# Mutating a minibinder against a Gigasporaceae hexosyltransferase

Target hexosyltransferase, possibly a single domain: MYEKVKTRECLRKLYTHNNDALARYLGVKKSPVTIRFILGLPKDVYKDKLEEESKIHGDIVILNITENMNNGKTFEYFKWFAKHREDNYLLKLDDDSFLHLIHYYRDLQDLPRKRAYYGNAIFNKGSETNTFFGGAGYTLTRDLIMDITGSDWVSSDTVGTEDWLVGNWVCHVAREMKYFVHYVGFTSWVSIRQNPIHDFDENLDLHFLSETIMIHRIKEIEKLNAIMDMYSEYEEGLPIVRVIRNSTAKGLVTKR

Starting minibinder: MRFFRFYDQPYLLSDEELEENLEYMEELLEEVEEYGDGEDAEDLIDFIRRYIERLKREREKRRR

Structure prediction before any mutation:
């Protein structure tokens, strides 16, 4: 939470660089992806320092709920998005995850703009499944967020494992509204060459940079710098694609 | 391969959407069965097989 100032500083550097690379790739002046750090209410001892950090950087959102992982923060975050943002997509991302913004943006171009839920598919064993996407990162279209935050049922079911709850909310609102949802999944099931998501491992061959969407469980700041350096070289080699048609997708990427 | 699509309520798909998704899922199943490794692959295979059966049942209902 607040104690992670150094992590936030490193992530700011990383995603400033990544947004610059995305803007260059698209041939535009400003990246269409906005990064925010979403926090609950800090302990009183940290309040002044957090306010100072927020004033300097302008990228912190403090929700009106005590900081937590599984006690309602996600629903409050979705409500904040519904009230304060007009983005087409909401992406939630863990603070130990890397997202390749160019690859993510290309995926957004191919995603439906309504009733879509995108991420790393997790399938429970047994006779019943709550289809959900892993908490390292997932994306919802704005209309799903609006339906979720407007559901009385969901507002009474906000405590529990974060990513499981989100999957449950999507399933419930789909049934309540009587529409289908585009579940758009990827998974770590195949050889390394086809995995769009993988854990960070120093022994991992990162030569498959063109296939990676997400690297998660990055526990050390030094590894974030190494990843940034590798992707910087790769990204300089990419052609400029020019945003000339239906590339108006806008997303909010959030770190916890 | 980047991602695959599936639906929580296949009966709401158009005929074209149903056939496209069925064909894609059958190709994905072959790939996961051949190259997949570990519990994640086994869980995905089980899901895809059940999902394909749902798609085929819906297709048969439409052919009546």
């Amino acid at each position: 939470m607040y104690e992670k100032v150094k992590t936030r500083e490193c992530l700011r550097k990383l995603y400033t660089h990544n947004n610059d690379a995305l803007a260059r790739y698209l041939g535009v002046k400003k990246s269409p992806v906005t990064i925010r750090f979403i926090l609950g209410l800090p302990k009183d001892v940290y309040k002044d320092k957090l306010e100072e950090e927020s004033k300097i950087h302008g990228d912190i959102v403090i929700l009106n709920i005590t900081e937590n992982m599984n006690n309602g923060k996600t629903f409050e975050y979705f409500k904040w998005f519904a009230k304060h943002r007009e983005d087409n997509y909401l992406l939630k991302l863990d603070d130990d995850s890397f997202l390749h913004l160019i690859h993510y943006y290309r995926d957004l171009q191919d995603l439906p703009r309504k009733r879509a839920y995108y991420g790393n598919a997790i399938f429970n064993k047994g006779s019943e499944t709550n289809t959900f996407f892993g908490g390292a990162g997932y994306t919802l279209t704005r209309d799903l967020i609006m339906d979720i935050t407007g559901s009385d049922w969901v507002s009474s079911d906000t405590v529990g494992t974060e990513d499981w709850l989100v999957g449950n909310w999507v399933c419930h609102v789909a049934r309540e509204m009587k529409y289908f949802v585009h579940y758009v999944g990827f998974t770590s099931w195949v050889s390394i060459r086809q995995n769009p998501i993988h854990d960070f491992d120093e022994n991992l061959d990162l030569h498959f940079l063109s296939e990676t969407i997400m690297i998660h469980r990055i526990k050390e700041i030094e590894k974030l710098n190494a990843i940034m350096d590798m992707y910087s070289e790769y990204e300089e080699g990419l052609p400029i694609v020019r945003v000339i048609r239906n590339s108006t997708a806008k997303g909010l990427v959030t770190k916890r | 391969m980047r991602f695959f699509r599936f639906y929580d309520q296949p009966y709401l798909l158009s005929d074209e959407e149903l056939e496209e998704n069925l064909e894609y899922m059958e190709e994905l199943l072959e790939e996961v069965e051949e190259y997949g490794d570990g519990e994640d692959a086994e869980d995905l295979i089980d899901f895809i097989r059940r999902y394909i059966e749902r798609l085929k049942r819906e297709r048969e209902k439409r052919r009546r």

Every structure and outcome here is a computational prediction, not a laboratory measurement.

1. Q: With the starting binder as the reference, what does R5->V/D8->E do? A: It is predicted to strengthen binding, and becomes the reference. Both positions lie in the binder's strand. V5 keeps arginine's contact with target V184 but gives up D110 and P112. The longer E8 stays against target Y183 and hydrogen-bonds to T131 instead of the V181 backbone. Binder Y7, L12 and E17 also gain contacts along target K178 to V181. Neither mutation can be credited alone.

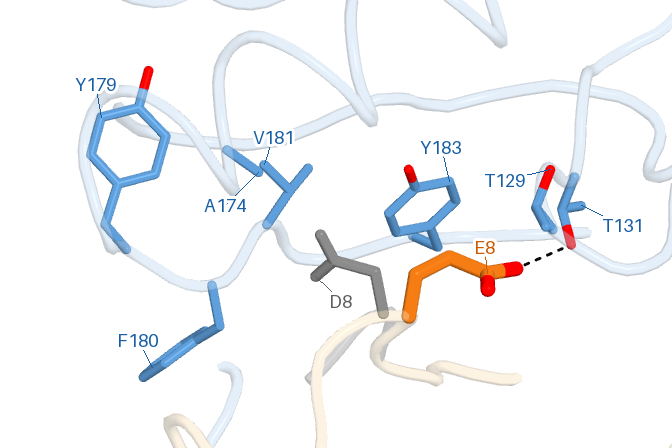
D8->E near target T131, V181 and Y183, with the old side chain gray, the new one orange and target residues blue. These views use one predicted model apiece and draw its polar contacts as dashes; only those that persist from model to model count as bonds in the text.

2. Q: How does Y35->F/G36->F/D40->Q/F47->N fare? A: The modelled interface deteriorates sharply, and the binder sits differently. Helical F47 lay against target F123, whereas polar N47 ends up by P112 and H182. Q40 meets target Y179, and positions 35 and 36 lose their faint touch on W189. Losing an aromatic pairing or a flexible loop glycine could explain the move.

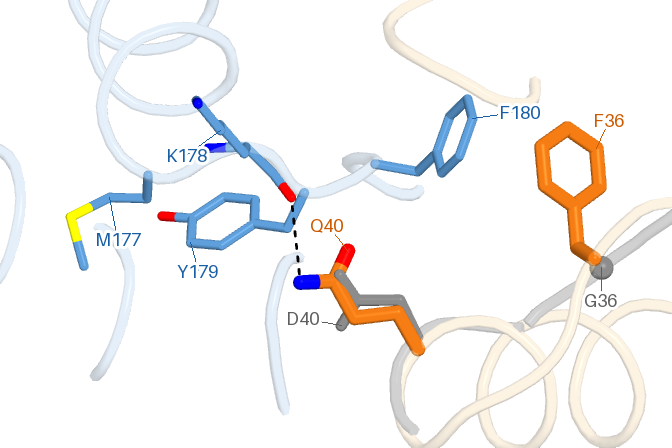
D40->Q and G36->F, with the designs superimposed, near target K178, Y179 and F180.

3. Q: What follows from M1->L/F6->P/E31->K/L44->F? A: This mutant is expected to be a much weaker binder, and cannot be placed reliably. In the reference, M1, E31 and L44 all touch target W189, while F6 forms a backbone hydrogen bond with target Y183. Proline lacks the amide hydrogen used in strand pairing, making F6->P a plausible culprit.

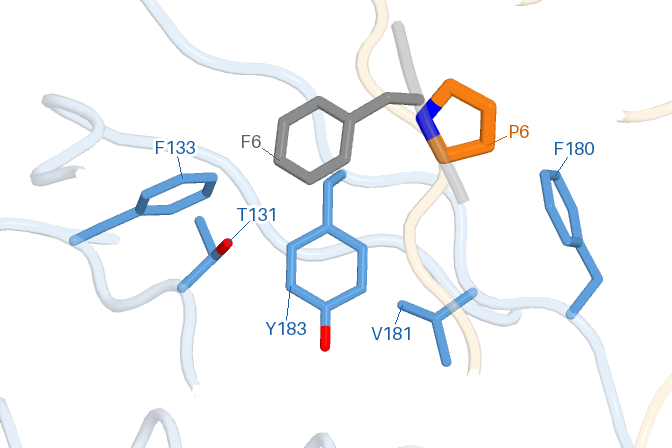
F6->P near target T131, F133 and Y183.

4. Q: What is the effect of G36->Y/F47->V? A: It is predicted to weaken binding greatly, again with a different binding position. V47 lands by target P112 and H182, and Y36 by F180. Both repositioned mutants replace G36 and F47, suggesting that the loop glycine, the ring against target F123, or both help hold the original arrangement.

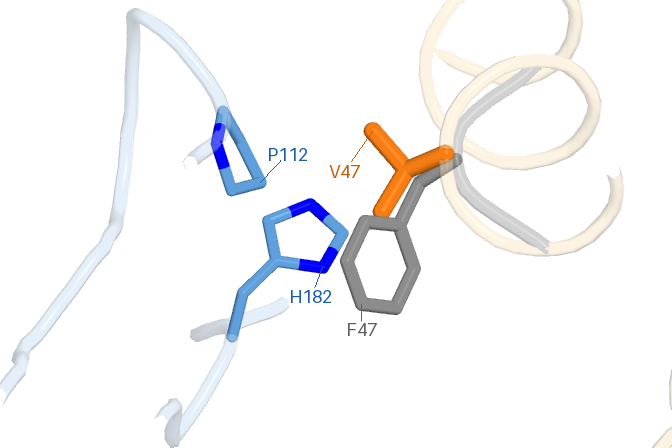
F47->V, with the designs superimposed, near target P112 and H182.

5. Q: How does the binder respond to M1->P/V5->R? A: The modelled interface deteriorates badly, leaving no dependable placement. M1 touched target W189 and V5 touched V184. Because the starting design already accommodated R5, suspicion leans toward the terminal proline or the combination.

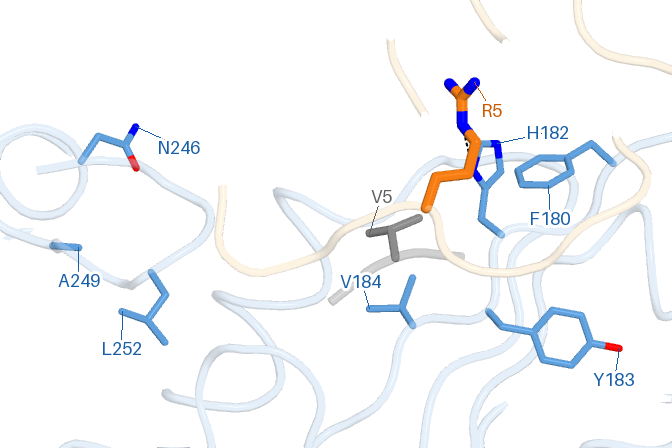
V5->R near target H182, Y183 and V184.

6. Q: What happens with N21->Q/A41->Y? A: Much weaker binding is expected, and the binder's location becomes uncertain. N21, in the first helix, had no consistent target contact. A41, in the second, sat against target W189, where a tyrosine ring may be hard to fit.

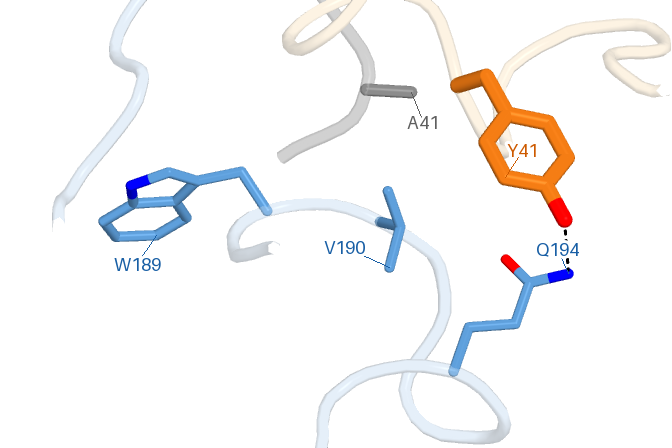
A41->Y near target W189, V190 and Q194.

7. Q: Where does L12->H/E20->G lead? A: The pair is predicted to weaken binding severely, with no trustworthy complex. Loop residue L12 covered target K178, Y179 and F180, a largely aromatic patch that may suit polar histidine less. E20 made no lasting target contact, but glycine could loosen its helix.

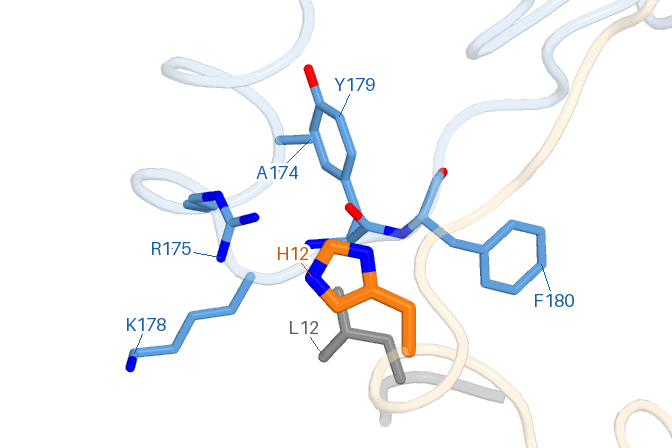
L12->H, with the designs superimposed, near target K178, Y179 and F180.

8. Q: What comes of F3->L/Y7->W/Y24->F/E31->K? A: A far weaker binder is expected, with no clear docking position. F3 contacted target D107, V184 and F186; Y7 lay along F180, V181 and H182; E31 touched W189; and Y24 had no steady partner. Tryptophan might crowd the strand, or the charge reversal might disturb the helix, but the causes cannot be separated.

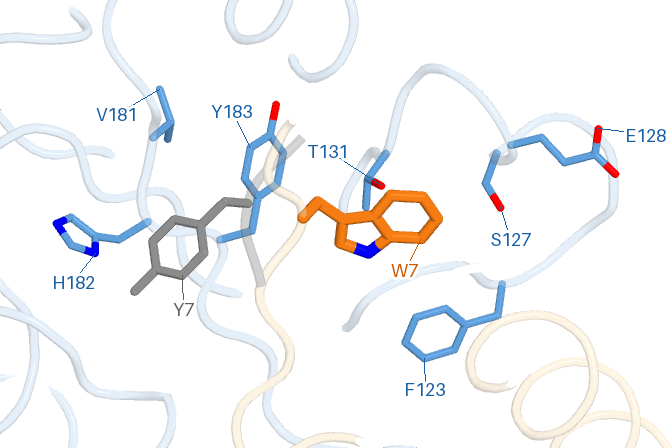
Y7->W near target V181, H182 and Y183.

9. Q: How does Y7->Q/Q9->Y compare with the reference? A: The modelled interface deteriorates greatly. Q7 retains target F180 but loses V181 and H182, and binder E17 also leaves F180. Y9, in the loop after the strand, reaches target C171 and hydrogen-bonds to R175, both only grazed or missed by glutamine. Those gains apparently do not make up for the lost ring at position 7.

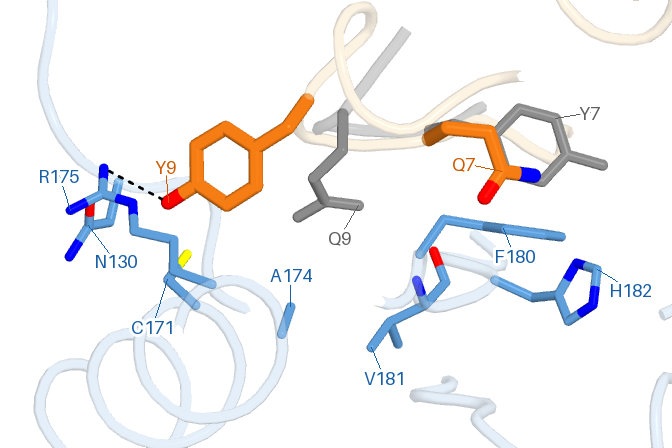
Y7->Q and Q9->Y near target C171, R175, F180 and H182.

10. Q: What does F4->R/L44->V do? A: It is predicted to weaken binding drastically, and no reliable arrangement emerges. F4 paired its backbone with target G185 and touched F123 and F186, while L44 spanned F123 and W189. A charge at one position and a shorter side chain at the other probably undermine this hydrophobic cluster.

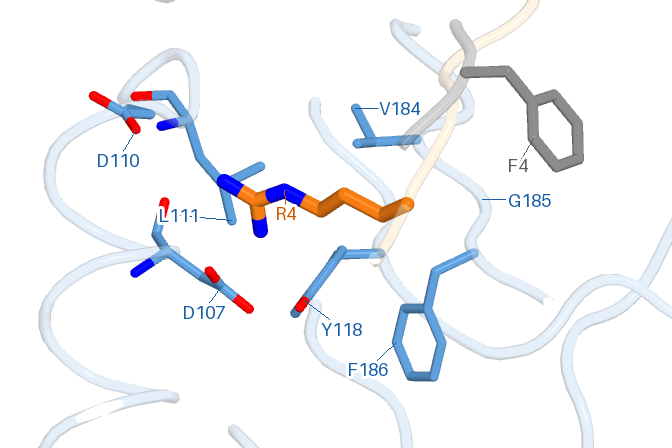
F4->R, with the designs superimposed, near target V184, G185 and F186.

11. Q: What is the result of R2->H/F4->L/F6->W/A41->M? A: The mutant is expected to be a much weaker binder, its placement unresolved. Histidine is unlikely to keep R2's salt bridges with target D107 and E211. Both phenylalanines that pair with the target's strand change shape, and A41 grows beside target W189. Any of these could contribute.

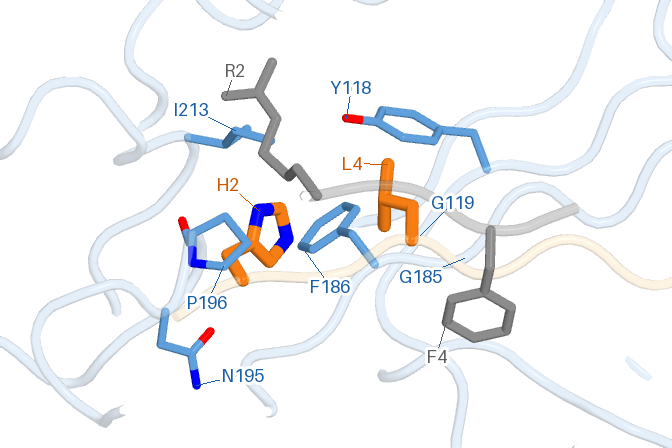
R2->H and F4->L, with the designs superimposed, near target G185, F186 and I213.

12. Q: How does E31->P/Y35->F/D37->E/D43->T turn out? A: The modelled interface deteriorates steeply, and the contacts do not explain why. P31 still touches target W189, F35 still grazes it, E37 keeps the backbone hydrogen bond to it, and T43 sits closer against F123. Proline may strain the first helix.

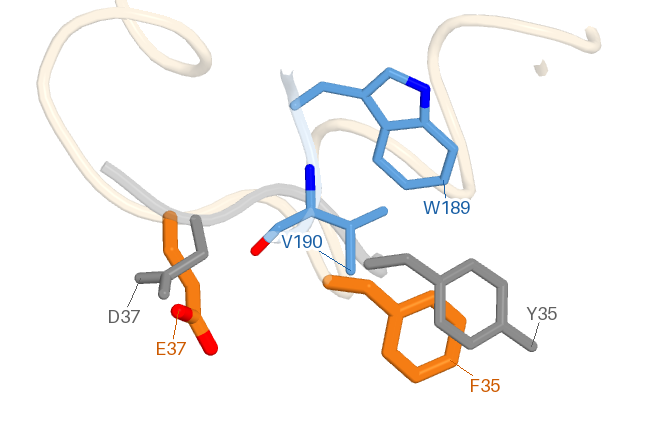
D37->E and Y35->F near target W189 and V190.

13. Q: What follows from Q9->E/L12->Y/D43->L/L44->F? A: A stronger binder is expected, and it becomes the reference. E9 brings a negative charge against target R175, and Y12 puts a ring on leucine's K178, Y179 and F180 patch. In the second helix, L43 meets target K125, probably along its hydrocarbon stem, and F44 still spans F123 and W189, although A41 loses its firm W189 contact. Credit belongs to the group, but L44->F, also in mutant 3, is evidently tolerated here.

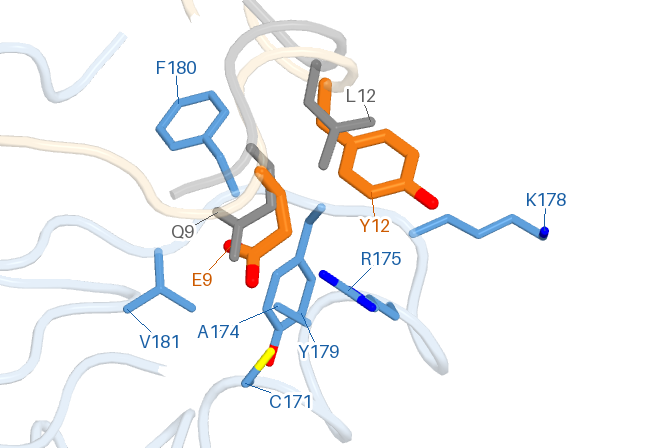
L12->Y and Q9->E near target R175, K178, Y179 and F180.

14. Q: What is the effect of Y7->F/D46->I? A: Binding is predicted to weaken greatly, and the binder has no dependable position. Each mutation removes a hydrogen-bonding group: Y7 bonded to target H182, and helical D46 to the G126 backbone. Either loss, or the new hydrophobic surface, could matter.

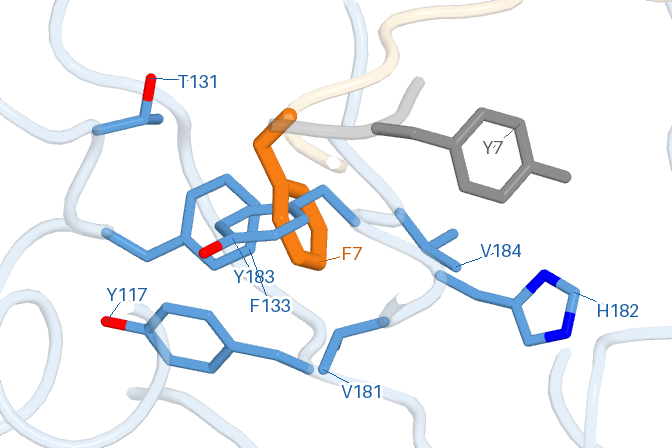
Y7->F, with the designs superimposed, near target V181, H182 and Y183.

15. Q: How does A41->R/R50->Q fare? A: The modelled interface is essentially unchanged, so the reference stays. In the second helix, R41 only brushes target S188 and W189, showing that a long side chain can fit here. Q50 gives up arginine's contact with target G126, and D46 loses its hydrogen bond there. New contacts from F4 to target A121 and F186, and from D37 to S191, may compensate.

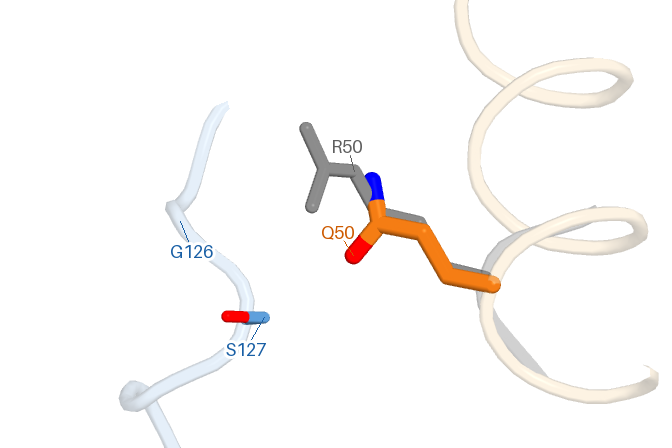
R50->Q near target G126 and S127.

16. Q: What happens with F3->L/V5->R? A: The pair is predicted to strengthen binding, and is adopted as the reference. L3, just before the strand, keeps target V184 and F186 and adds D107, while R5 touches V184 as valine did. F4 gains target A121 and F186, and E8 forms a backbone hydrogen bond with V181, suggesting a better-seated strand. Y7's bond to H182 and E8's to T131 disappear, so neither seems essential. These mutations also appeared separately in mutants 8 and 5, whose losses probably reflect their other mutations or the earlier background.

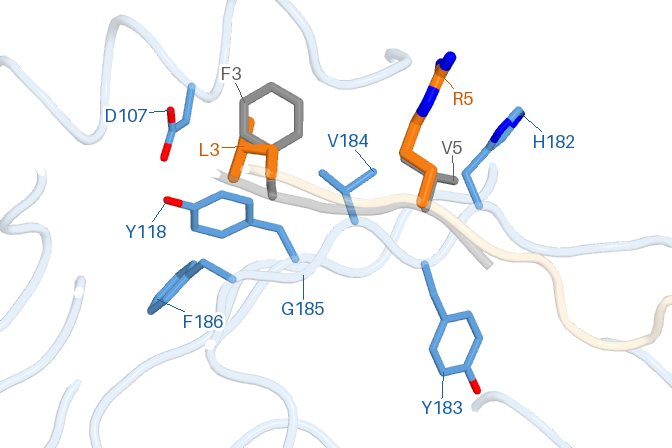
F3->L and V5->R near target D107, V184 and F186.

Mutant 16 is the best design overall, with a confidently modelled interface and much stronger predicted binding than the start. It carries F3->L/D8->E/Q9->E/L12->Y/D43->L/L44->F, with position 5 back to arginine.

Final minibinder: MRLFRFYEEPYYLSDEELEENLEYMEELLEEVEEYGDGEDAELFIDFIRRYIERLKREREKRRR

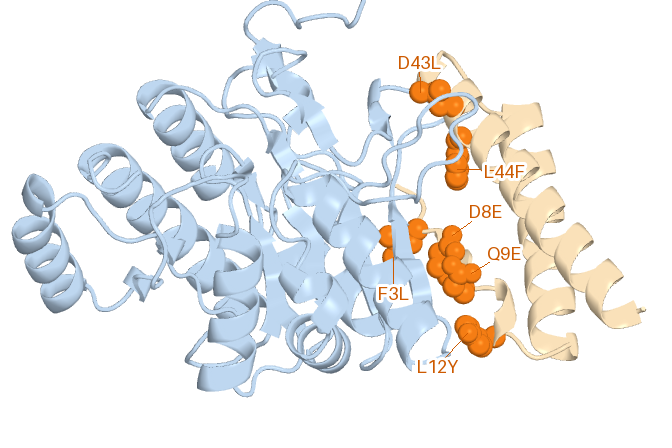
The whole final complex, with the target pale blue, the binder pale orange and side chains that differ from the start as orange spheres.

What does this target want? The predictions favor a binder strand whose backbone at positions 4, 6 and 8 pairs with target G185, Y183 and V181. They favor phenylalanine at 4 and 6, tyrosine at 7 beside target F180 and H182, and a hydrophobic residue at 3. Position 5 accepts valine or arginine. In the following loop, E9 forms a salt bridge with target R175 in the final model, and leucine or tyrosine at 12 covers Y179 and F180. From the second helix, hydrophobic side chains suit positions 43, 44 and 47, facing target K125, F123 and W189, while the backbone of loop residue 37 also holds W189.

The predictions argue against proline in the strand or first helix, glycine within that helix, bulky rings in place of G36, and smaller or polar replacements at 4, 7 and 47. Because every mutation came with others, these preferences remain inferences from combinations.